# Reading a nanobody interface, one question at a time

Target, a Lactococcin 972 family bacteriocin: MKSAKKLMTAFAVTAGLLGTGVGSAVMAASVGGGTWNYGVGLTGTFGYSDYLHNSKTHSASVGRTKSDCNKVTKTKGVWAQSKYTKIPPTGLNYWWSVS
Starting nanobody, numbered sequentially along the chain: EVQLVESGGGLVQTGGSLRLSCTASGSISNFLFMGWYRQVPGTQYELVAGIFRSGSTIYEDSVKGRFTISRDNAKNTLYLQMNSLKPEDTGMYYCAGKLLGRKEPSWGQGTQVTVSS

Folding the sequences together gives this model.
Amino acid sequence: MKSAKKLMTAFAVTAGLLGTGVGSAVMAASVGGGTWNYGVGLTGTFGYSDYLHNSKTHSASVGRTKSDCNKVTKTKGVWAQSKYTKIPPTGLNYWWSVS
Amino acid sequence: EVQLVESGGGLVQTGGSLRLSCTASGSISNFLFMGWYRQVPGTQYELVAGIFRSGSTIYEDSVKGRFTISRDNAKNTLYLQMNSLKPEDTGMYYCAGKLLGRKEPSWGQGTQVTVSS
């Protein structure tokens, strides 16, 4: 599982199409051969991590630590979308992985 | 980068009213969302009320009809009008906002609201 520092490629991503929060604008990143969107939900009540890989099984995770997180695994071509409720949503970590 | 400072908390009797203010050190028109959050002692934080940049609002079910969120972009201030207060509204109230391009919300230090029976 690869720890994410926010990859600062400025992509405009249509809010509401990706991400599990209320209509947020997010920074998309091309990592690991896939597309990764992550951040704090717009309402300040959760963090999210969404990852898509078109050719491999993949996962997205968000949480306090690797042992206290929500991890979602999906097959190729299906968005892995994870959400972790925390208020305030500070101090969260975000991950992606490819099998 | 934008600092948020809450004010207007205090002690009030059941049935009373308070108006909370949250003044920003910069323009609030750039927030995608601003909200009021509270922590009742011994419980988790909850979102009480929020306002989107569009002007749309959301409210926690227990405060609908009693609380009204509003903003004044010219004064860079977010408000929470709290009417018909109940003892269960007692808690520390925080203002927060989410700017585009920021990972985490800007979060204030809180103002205490105490509702006596």

Everything said here about structure or binding comes from computation, and none of it has been measured in a laboratory.

## First and third loops: F33, L100 and K98

What happens if the binder's F33 becomes polar while its third loop gains an aromatic ring? The candidate is F33->N/L100->Y. F33, in CDR1, packs against the target's L42 and T43; L100, in CDR3, makes only slight contact with the target's A25. This candidate underperforms the starting design in silico, so neither substitution is kept. The model finds no placement it trusts, which leaves no new contacts to read. One plausible reason is that asparagine has no aromatic ring to cover L42, though the tyrosine could share the blame.

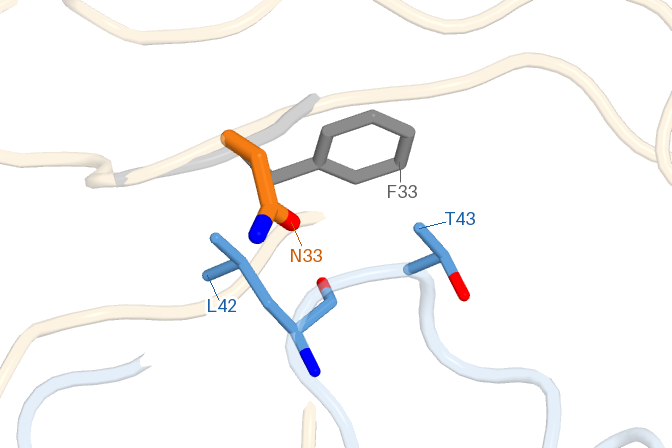
F33->N laid onto the earlier design's pose, near the target's L42 and T43, with the old side chain gray, the new one orange and the target's residues blue. Here and below, any dashes link polar atoms that lie close in one sampled model; a bond that most other predictions lack is treated as absent in the text.

Does the binder need a long, charged side chain against a leucine? K98, in CDR3, lies against the target's L42, and the candidate is K98->T alone. In silico it outperforms the incumbent, and T98 is carried forward. The threonine side chain still packs on L42 and now also hydrogen-bonds to that residue's backbone, while the pose shifts and the binder's W107 picks up I87. Probably a small side chain with a hydroxyl suits this spot better than a charge beside a greasy neighbor.

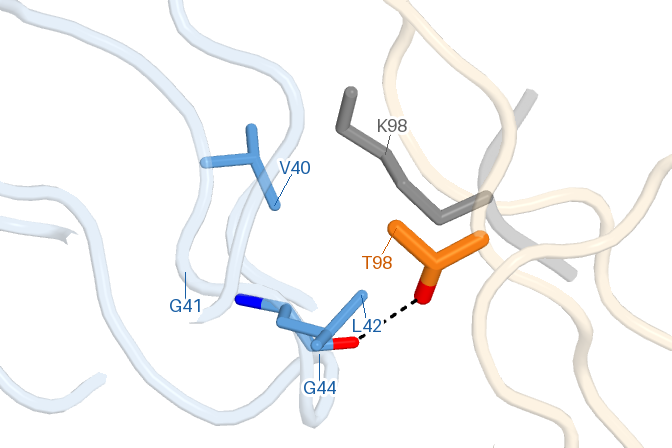
K98->T beside the target's V40, G41, L42 and G44.

## The far end of the third loop

Suppose three positions change at once: F33->S/K103->N/P105->L. F33 still covers L42 and T43, K103 only grazes the target's V40, and P105 packs on V40 and P89. How does the incumbent compare? It stays, because the candidate underperforms it by a wide margin in silico. No reliable pose emerges, so the new contacts are unknown. Serine is small and polar where a ring had been, which may matter, but three substitutions moved together and the blame can't be divided.

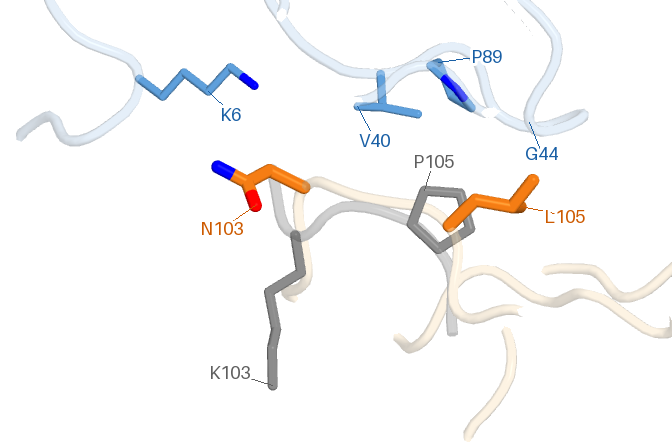
K103->N and P105->L laid onto the earlier design's pose, near the target's K6, V40, G44 and P89.

Now keep F33 and turn to G101->E/K103->R. The backbone of G101 hydrogen-bonds with that of the target's A25, and K103 again just brushes V40. Can the loop afford to disturb this? Apparently so: the pair outperforms the incumbent in silico, and both substitutions stay. E101 has no steady contact, and R103 touches V40 as lightly as lysine did. The pose moves, however, and the neighboring R102 gains side-chain hydrogen bonds to the target's N37 and Y48 and a backbone one with V40. The advantage may come through R102, but the contacts don't show which substitution brings it about.

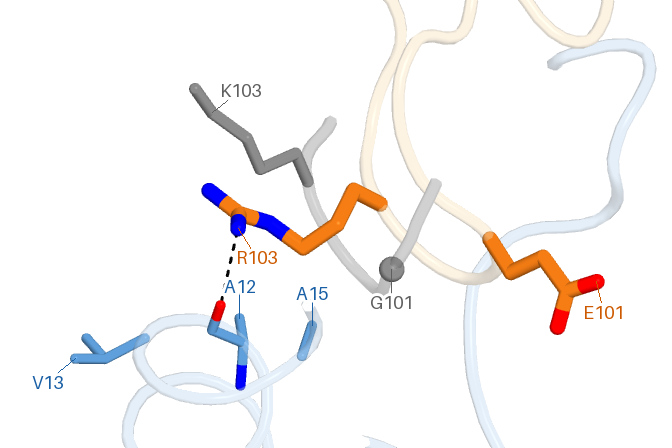
K103->R and G101->E, with the old binder laid onto the new pose, near the target's A12, V13 and A15.

## F33 and its neighbors

What does F33 contribute by itself? F33->T tests that directly, replacing the ring that rests on L42 and T43 and nothing else. The candidate underperforms by a large margin in silico, and F33 remains. Its pose can't be trusted, so no replacement contacts can be described. Since this is the only change, the loss belongs to it, and the likeliest reason is the missing aromatic surface.

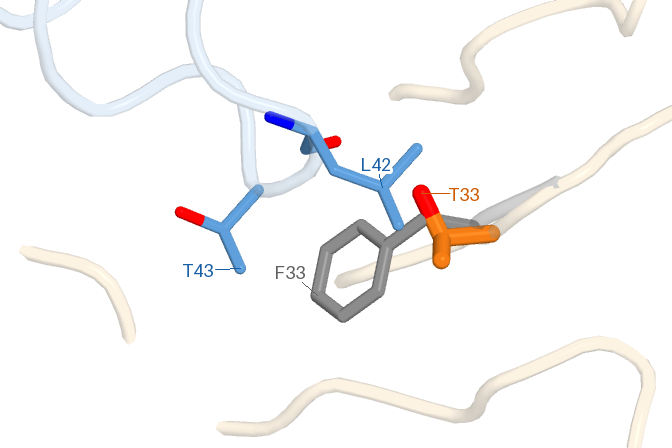
F33->T laid onto the earlier design's pose, near the target's L42 and T43.

Would a large, oily side chain without a ring do instead? The candidate F33->M/F52->V/E104->N asks this in company. F52, in CDR2, shares L42 and T43 with F33, while E104, in CDR3, packs on the target's T90. In silico, this one falls far short of the incumbent, which is retained. Again the model commits to no pose. Methionine and valine are both hydrophobic, so greasiness alone may not replace two rings, although E104->N clouds that reading.

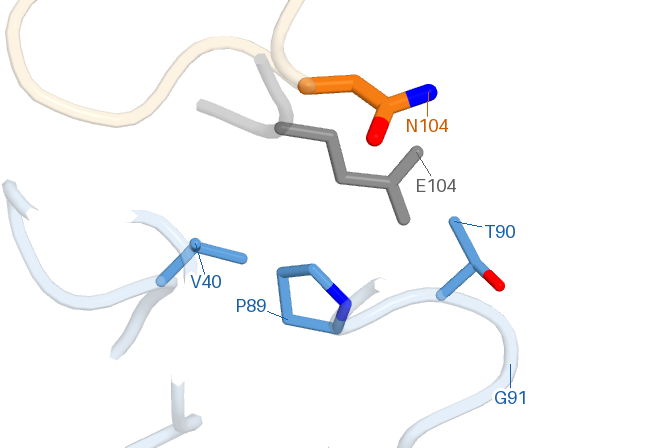
E104->N laid onto the earlier design's pose, near the target's V40, P89, T90 and G91.

Methionine returns in F33->M/R102->Y, this time beside a change to a busy arginine. R102 packs on the target's M27, G39 and Y48, its side chain hydrogen-bonds to N37 and Y48, and its backbone pairs with V40. Can tyrosine take over? The candidate underperforms heavily in silico, and the incumbent keeps both old residues. With no dependable pose, nothing can be said of Y102's contacts. Tyrosine lacks arginine's positive charge, and methionine lacks a ring; either could be responsible.

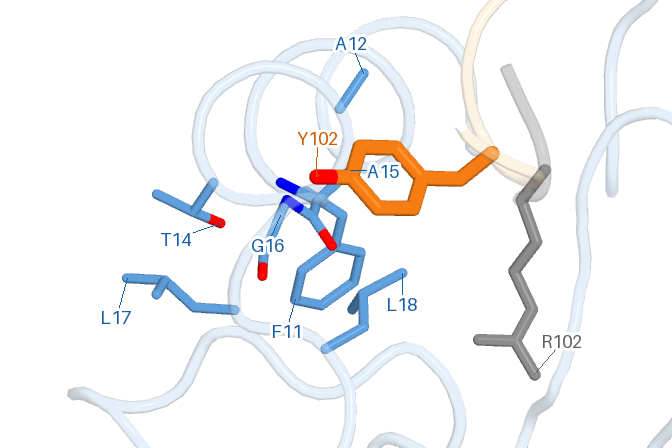
R102->Y laid onto the earlier design's pose, near the target's F11, A12, T14, A15, G16, L17 and L18.

## Third loop against A25 and P89

How much do subtle swaps matter? Consider L100->I/E104->Q: one hydrophobic residue for another of the same size, and a charged side chain for its neutral cousin. L100 has no steady contact at this stage, and E104 packs on T90. The pair outperforms the incumbent in silico and is carried forward. I100 lightly meets the target's A25 and V26, and Q104 packs on P89 instead. Yet R102 loses its packing on M27 and its hydrogen bonds to N37 and Y48, so the visible contacts don't explain the improvement.

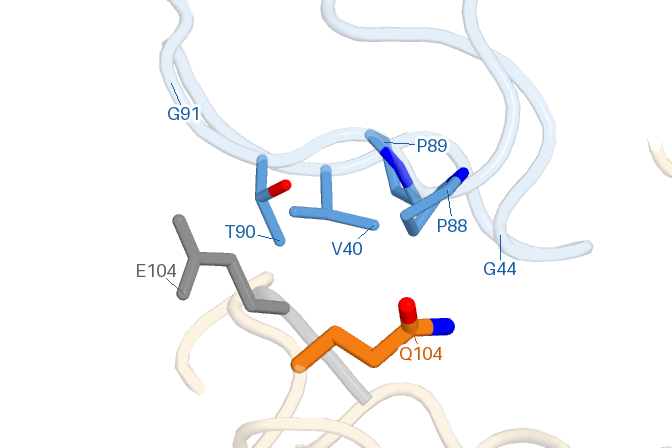
E104->Q near the target's V40, G44, P88, P89, T90 and G91.

P105 has by now drifted out of steady contact. Does a flexible, hydrophobic side chain help there? The candidate is P105->I alone. It underperforms the incumbent in silico, so proline stays. This happens even though I105 packs on the target's G44 and P89; the pose shifts, and Q104 lets go of P89. That loss may count against it, but the contacts alone don't settle the matter.

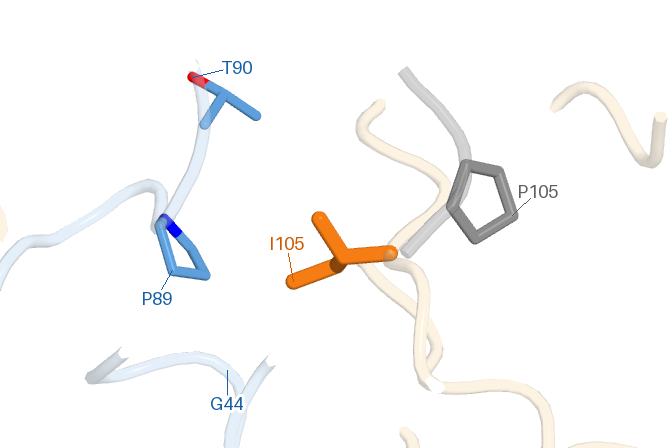
P105->I, with the old binder laid onto the new pose, near the target's G44, P89 and T90.

## Two arginines and a ring

What if the charges along CDR3 are rewritten while CDR2 loses its ring? The candidate is F52->N/R102->K/R103->E. F52 packs on L42; R102 packs on V26, G39 and Y48 and keeps its backbone bond with V40; R103 grazes V40. The result underperforms by a wide margin in silico, and all three residues are retained. The model offers no trustworthy pose. Glutamate reverses the charge at 103 and asparagine removes the ring at 52, both plausible faults, but the trial can't separate them.

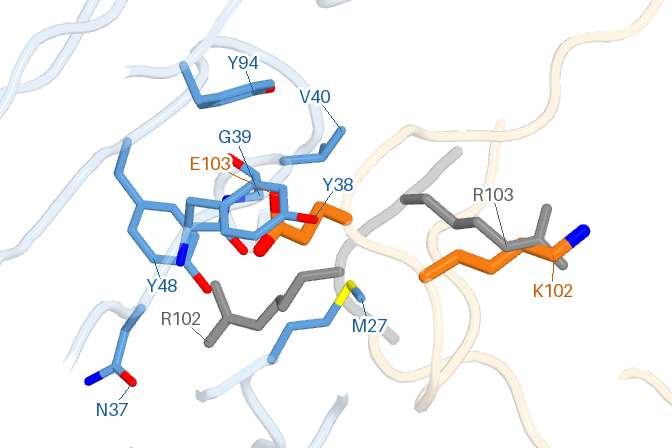
R102->K and R103->E laid onto the earlier design's pose, near the target's M27, N37, Y38, G39, V40, Y48 and Y94.

## All three loops together

Does I105 behave differently in new company? The candidate is L32->N/I58->L/P105->I. L32, in CDR1, packs on L42; I58, in CDR2, brushes T43; P105 has no steady contact. This time the candidate outperforms the incumbent in silico, and all three substitutions stay. N32 only skims L42, L58 touches nothing steadily, and I105 packs on P89. As the pose shifts, I100 gains L42, and the R103 side chain hydrogen-bonds to the backbones of M27 and Y38. In exchange, T98 stops packing on L42, R102 loses its bond with V40, and Q104 leaves P89. The new arginine bonds probably help, but no single substitution can claim the credit.

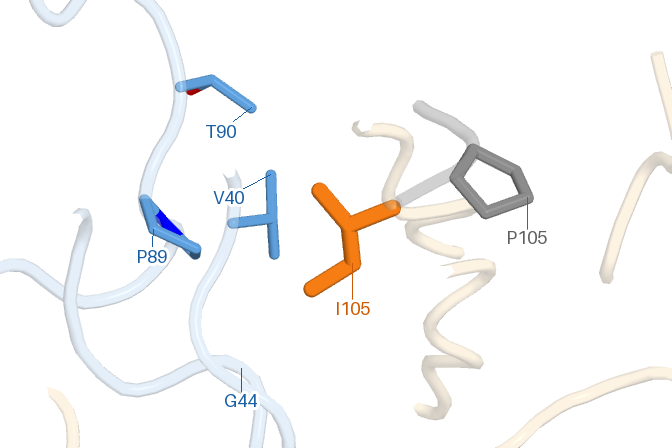
P105->I, with the old binder laid onto the new pose, near the target's V40, G44, P89 and T90.

## The second loop and its edge

Is it the ring at 52 that counts, or phenylalanine exactly? F52->Y keeps the ring that packs on L42 and adds a hydroxyl. In silico, the candidate performs on a par with the incumbent, and F52 is kept. Y52 packs on L42 just as before, which fits the idea that the aromatic surface does the work.

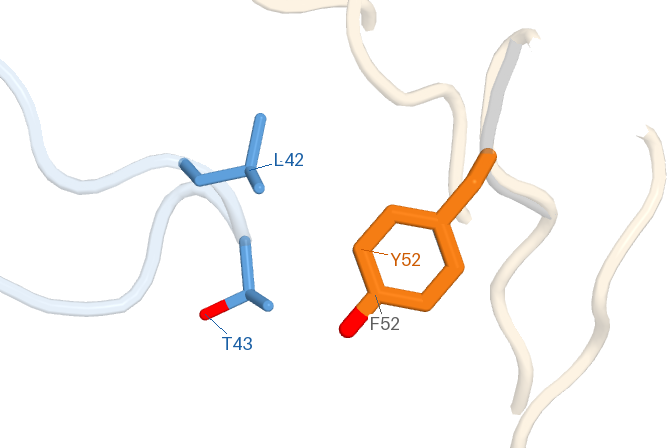
F52->Y, with the old binder laid onto the new pose, near the target's L42 and T43.

Can a hydrophobic neighbor add anything? F52->Y/T57->L repeats the tyrosine and changes T57, a CDR2 residue with no steady contact. Once more the candidate merely matches the incumbent in silico, which remains unchanged. Y52 holds L42, and L57 reaches nothing steadily, so little change is to be expected.

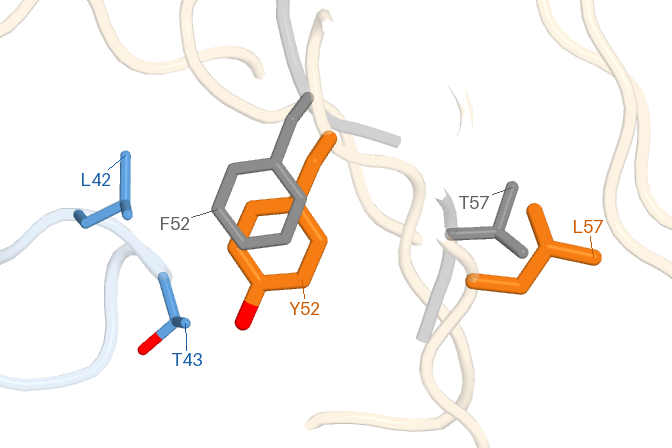
F52->Y and T57->L near the target's L42 and T43.

And a new charge at the rim? In N30->D/T57->L, neither N30, in CDR1, nor T57 has a steady contact to lose. The outcome in silico is level with the incumbent, and neither substitution is adopted. D30 and L57 remain clear of the target, which probably explains the indifference.

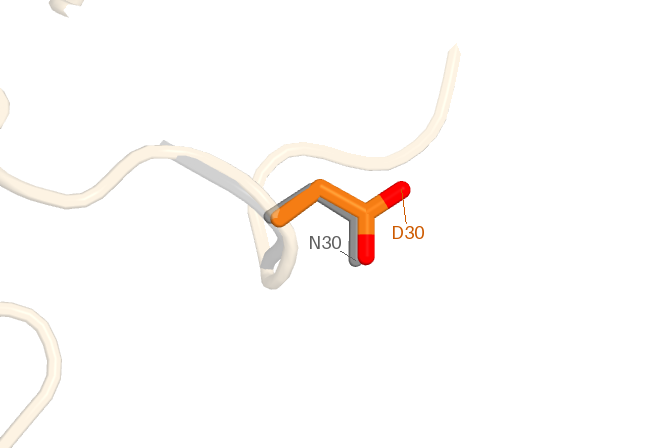
N30->D, where no target residue is close enough to be drawn.

## The third loop's charges and its P89 contact

What do E101 and R103 contribute now? The candidate E101->R/R103->M changes both. E101 packs on A25; R103 hydrogen-bonds through its side chain to the backbones of M27 and Y38 and packs on Y38 and G39. In silico the candidate underperforms badly, and the incumbent stands. R101 has no steady contact. M103 still packs on Y38 and G39 and adds Y94, while N32 packs on L42 and I105 on G44. More packing, then, doesn't rescue it. Methionine can't replace arginine's hydrogen bonds, a likely cause, though E101->R may contribute.

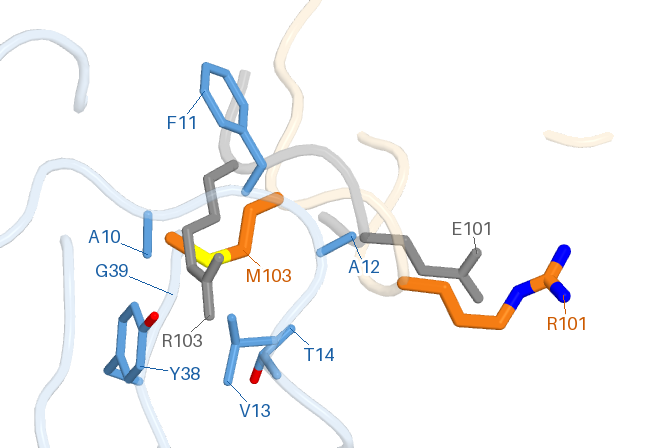
R103->M and E101->R near the target's A10, F11, A12, V13, T14, Y38 and G39.

Could a bigger side chain at 105 make up for a charge at 52? In F52->R/I105->Y, F52 starts on L42 and I105 on P89. The candidate underperforms by a large margin in silico, leaving the incumbent in place. Y105 packs on both G44 and P89, but R52 finds no steady contact. The pose shifts, I100 loses L42, and R103 trades G39 for V26. A charged chain is probably a poor substitute for a ring facing L42, although the tyrosine's share is unknown.

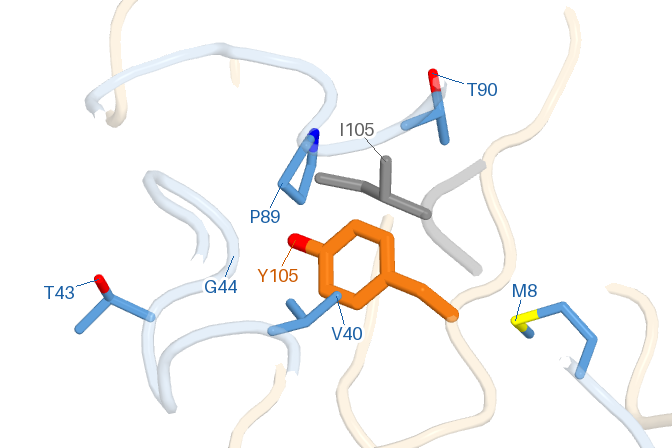
I105->Y near the target's M8, V40, T43, G44, P89 and T90.

The overall best is therefore the incumbent carrying L32->N/I58->L/K98->T/L100->I/G101->E/K103->R/E104->Q/P105->I. It outperforms the starting design by a wide margin in silico, with a confidently modelled interface.

Final nanobody: EVQLVESGGGLVQTGGSLRLSCTASGSISNFNFMGWYRQVPGTQYELVAGIFRSGSTLYEDSVKGRFTISRDNAKNTLYLQMNSLKPEDTGMYYCAGTLIERRQISWGQGTQVTVSS

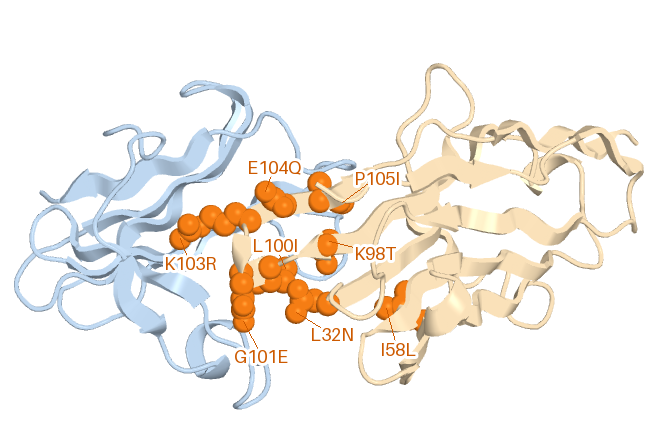
The whole final complex, with the target pale blue, the binder pale orange and the side chains that differ from the start shown as orange spheres.

## What this target wants from a binder

The predictions favor aromatic rings over the target's L42 and T43. At 33, keep phenylalanine: threonine alone fails badly, and asparagine, serine and methionine appear only in losing combinations. At 52, phenylalanine and tyrosine serve equally, while valine, asparagine and arginine all come in losing company.

At 98, they favor a small side chain that can hydrogen-bond, as threonine does to L42's backbone. At 103, arginine looks valuable for its bonds to the backbones of M27 and Y38; asparagine, glutamate and methionine there all accompany large losses, never alone. R102 is best left as it is, with the same caution, since tyrosine and lysine were tried only alongside other changes. E101, which packs on A25, also merits keeping, though its reversal to arginine was never isolated.

Position 105 depends on its surroundings: isoleucine loses alone but belongs to a winning trio, where it packs on P89. Leucine and tyrosine there appear only in losing combinations. The framework residues Y37, Y45, L47 and W107 line T43, T45, I87 and P88; they were never varied, so keeping them is simply the cautious choice. Positions 30 and 57 offer little to gain from the changes tried.

Above all, avoid giving up the rings over L42, and don't count contacts as proof: some candidates gain packing and still lose.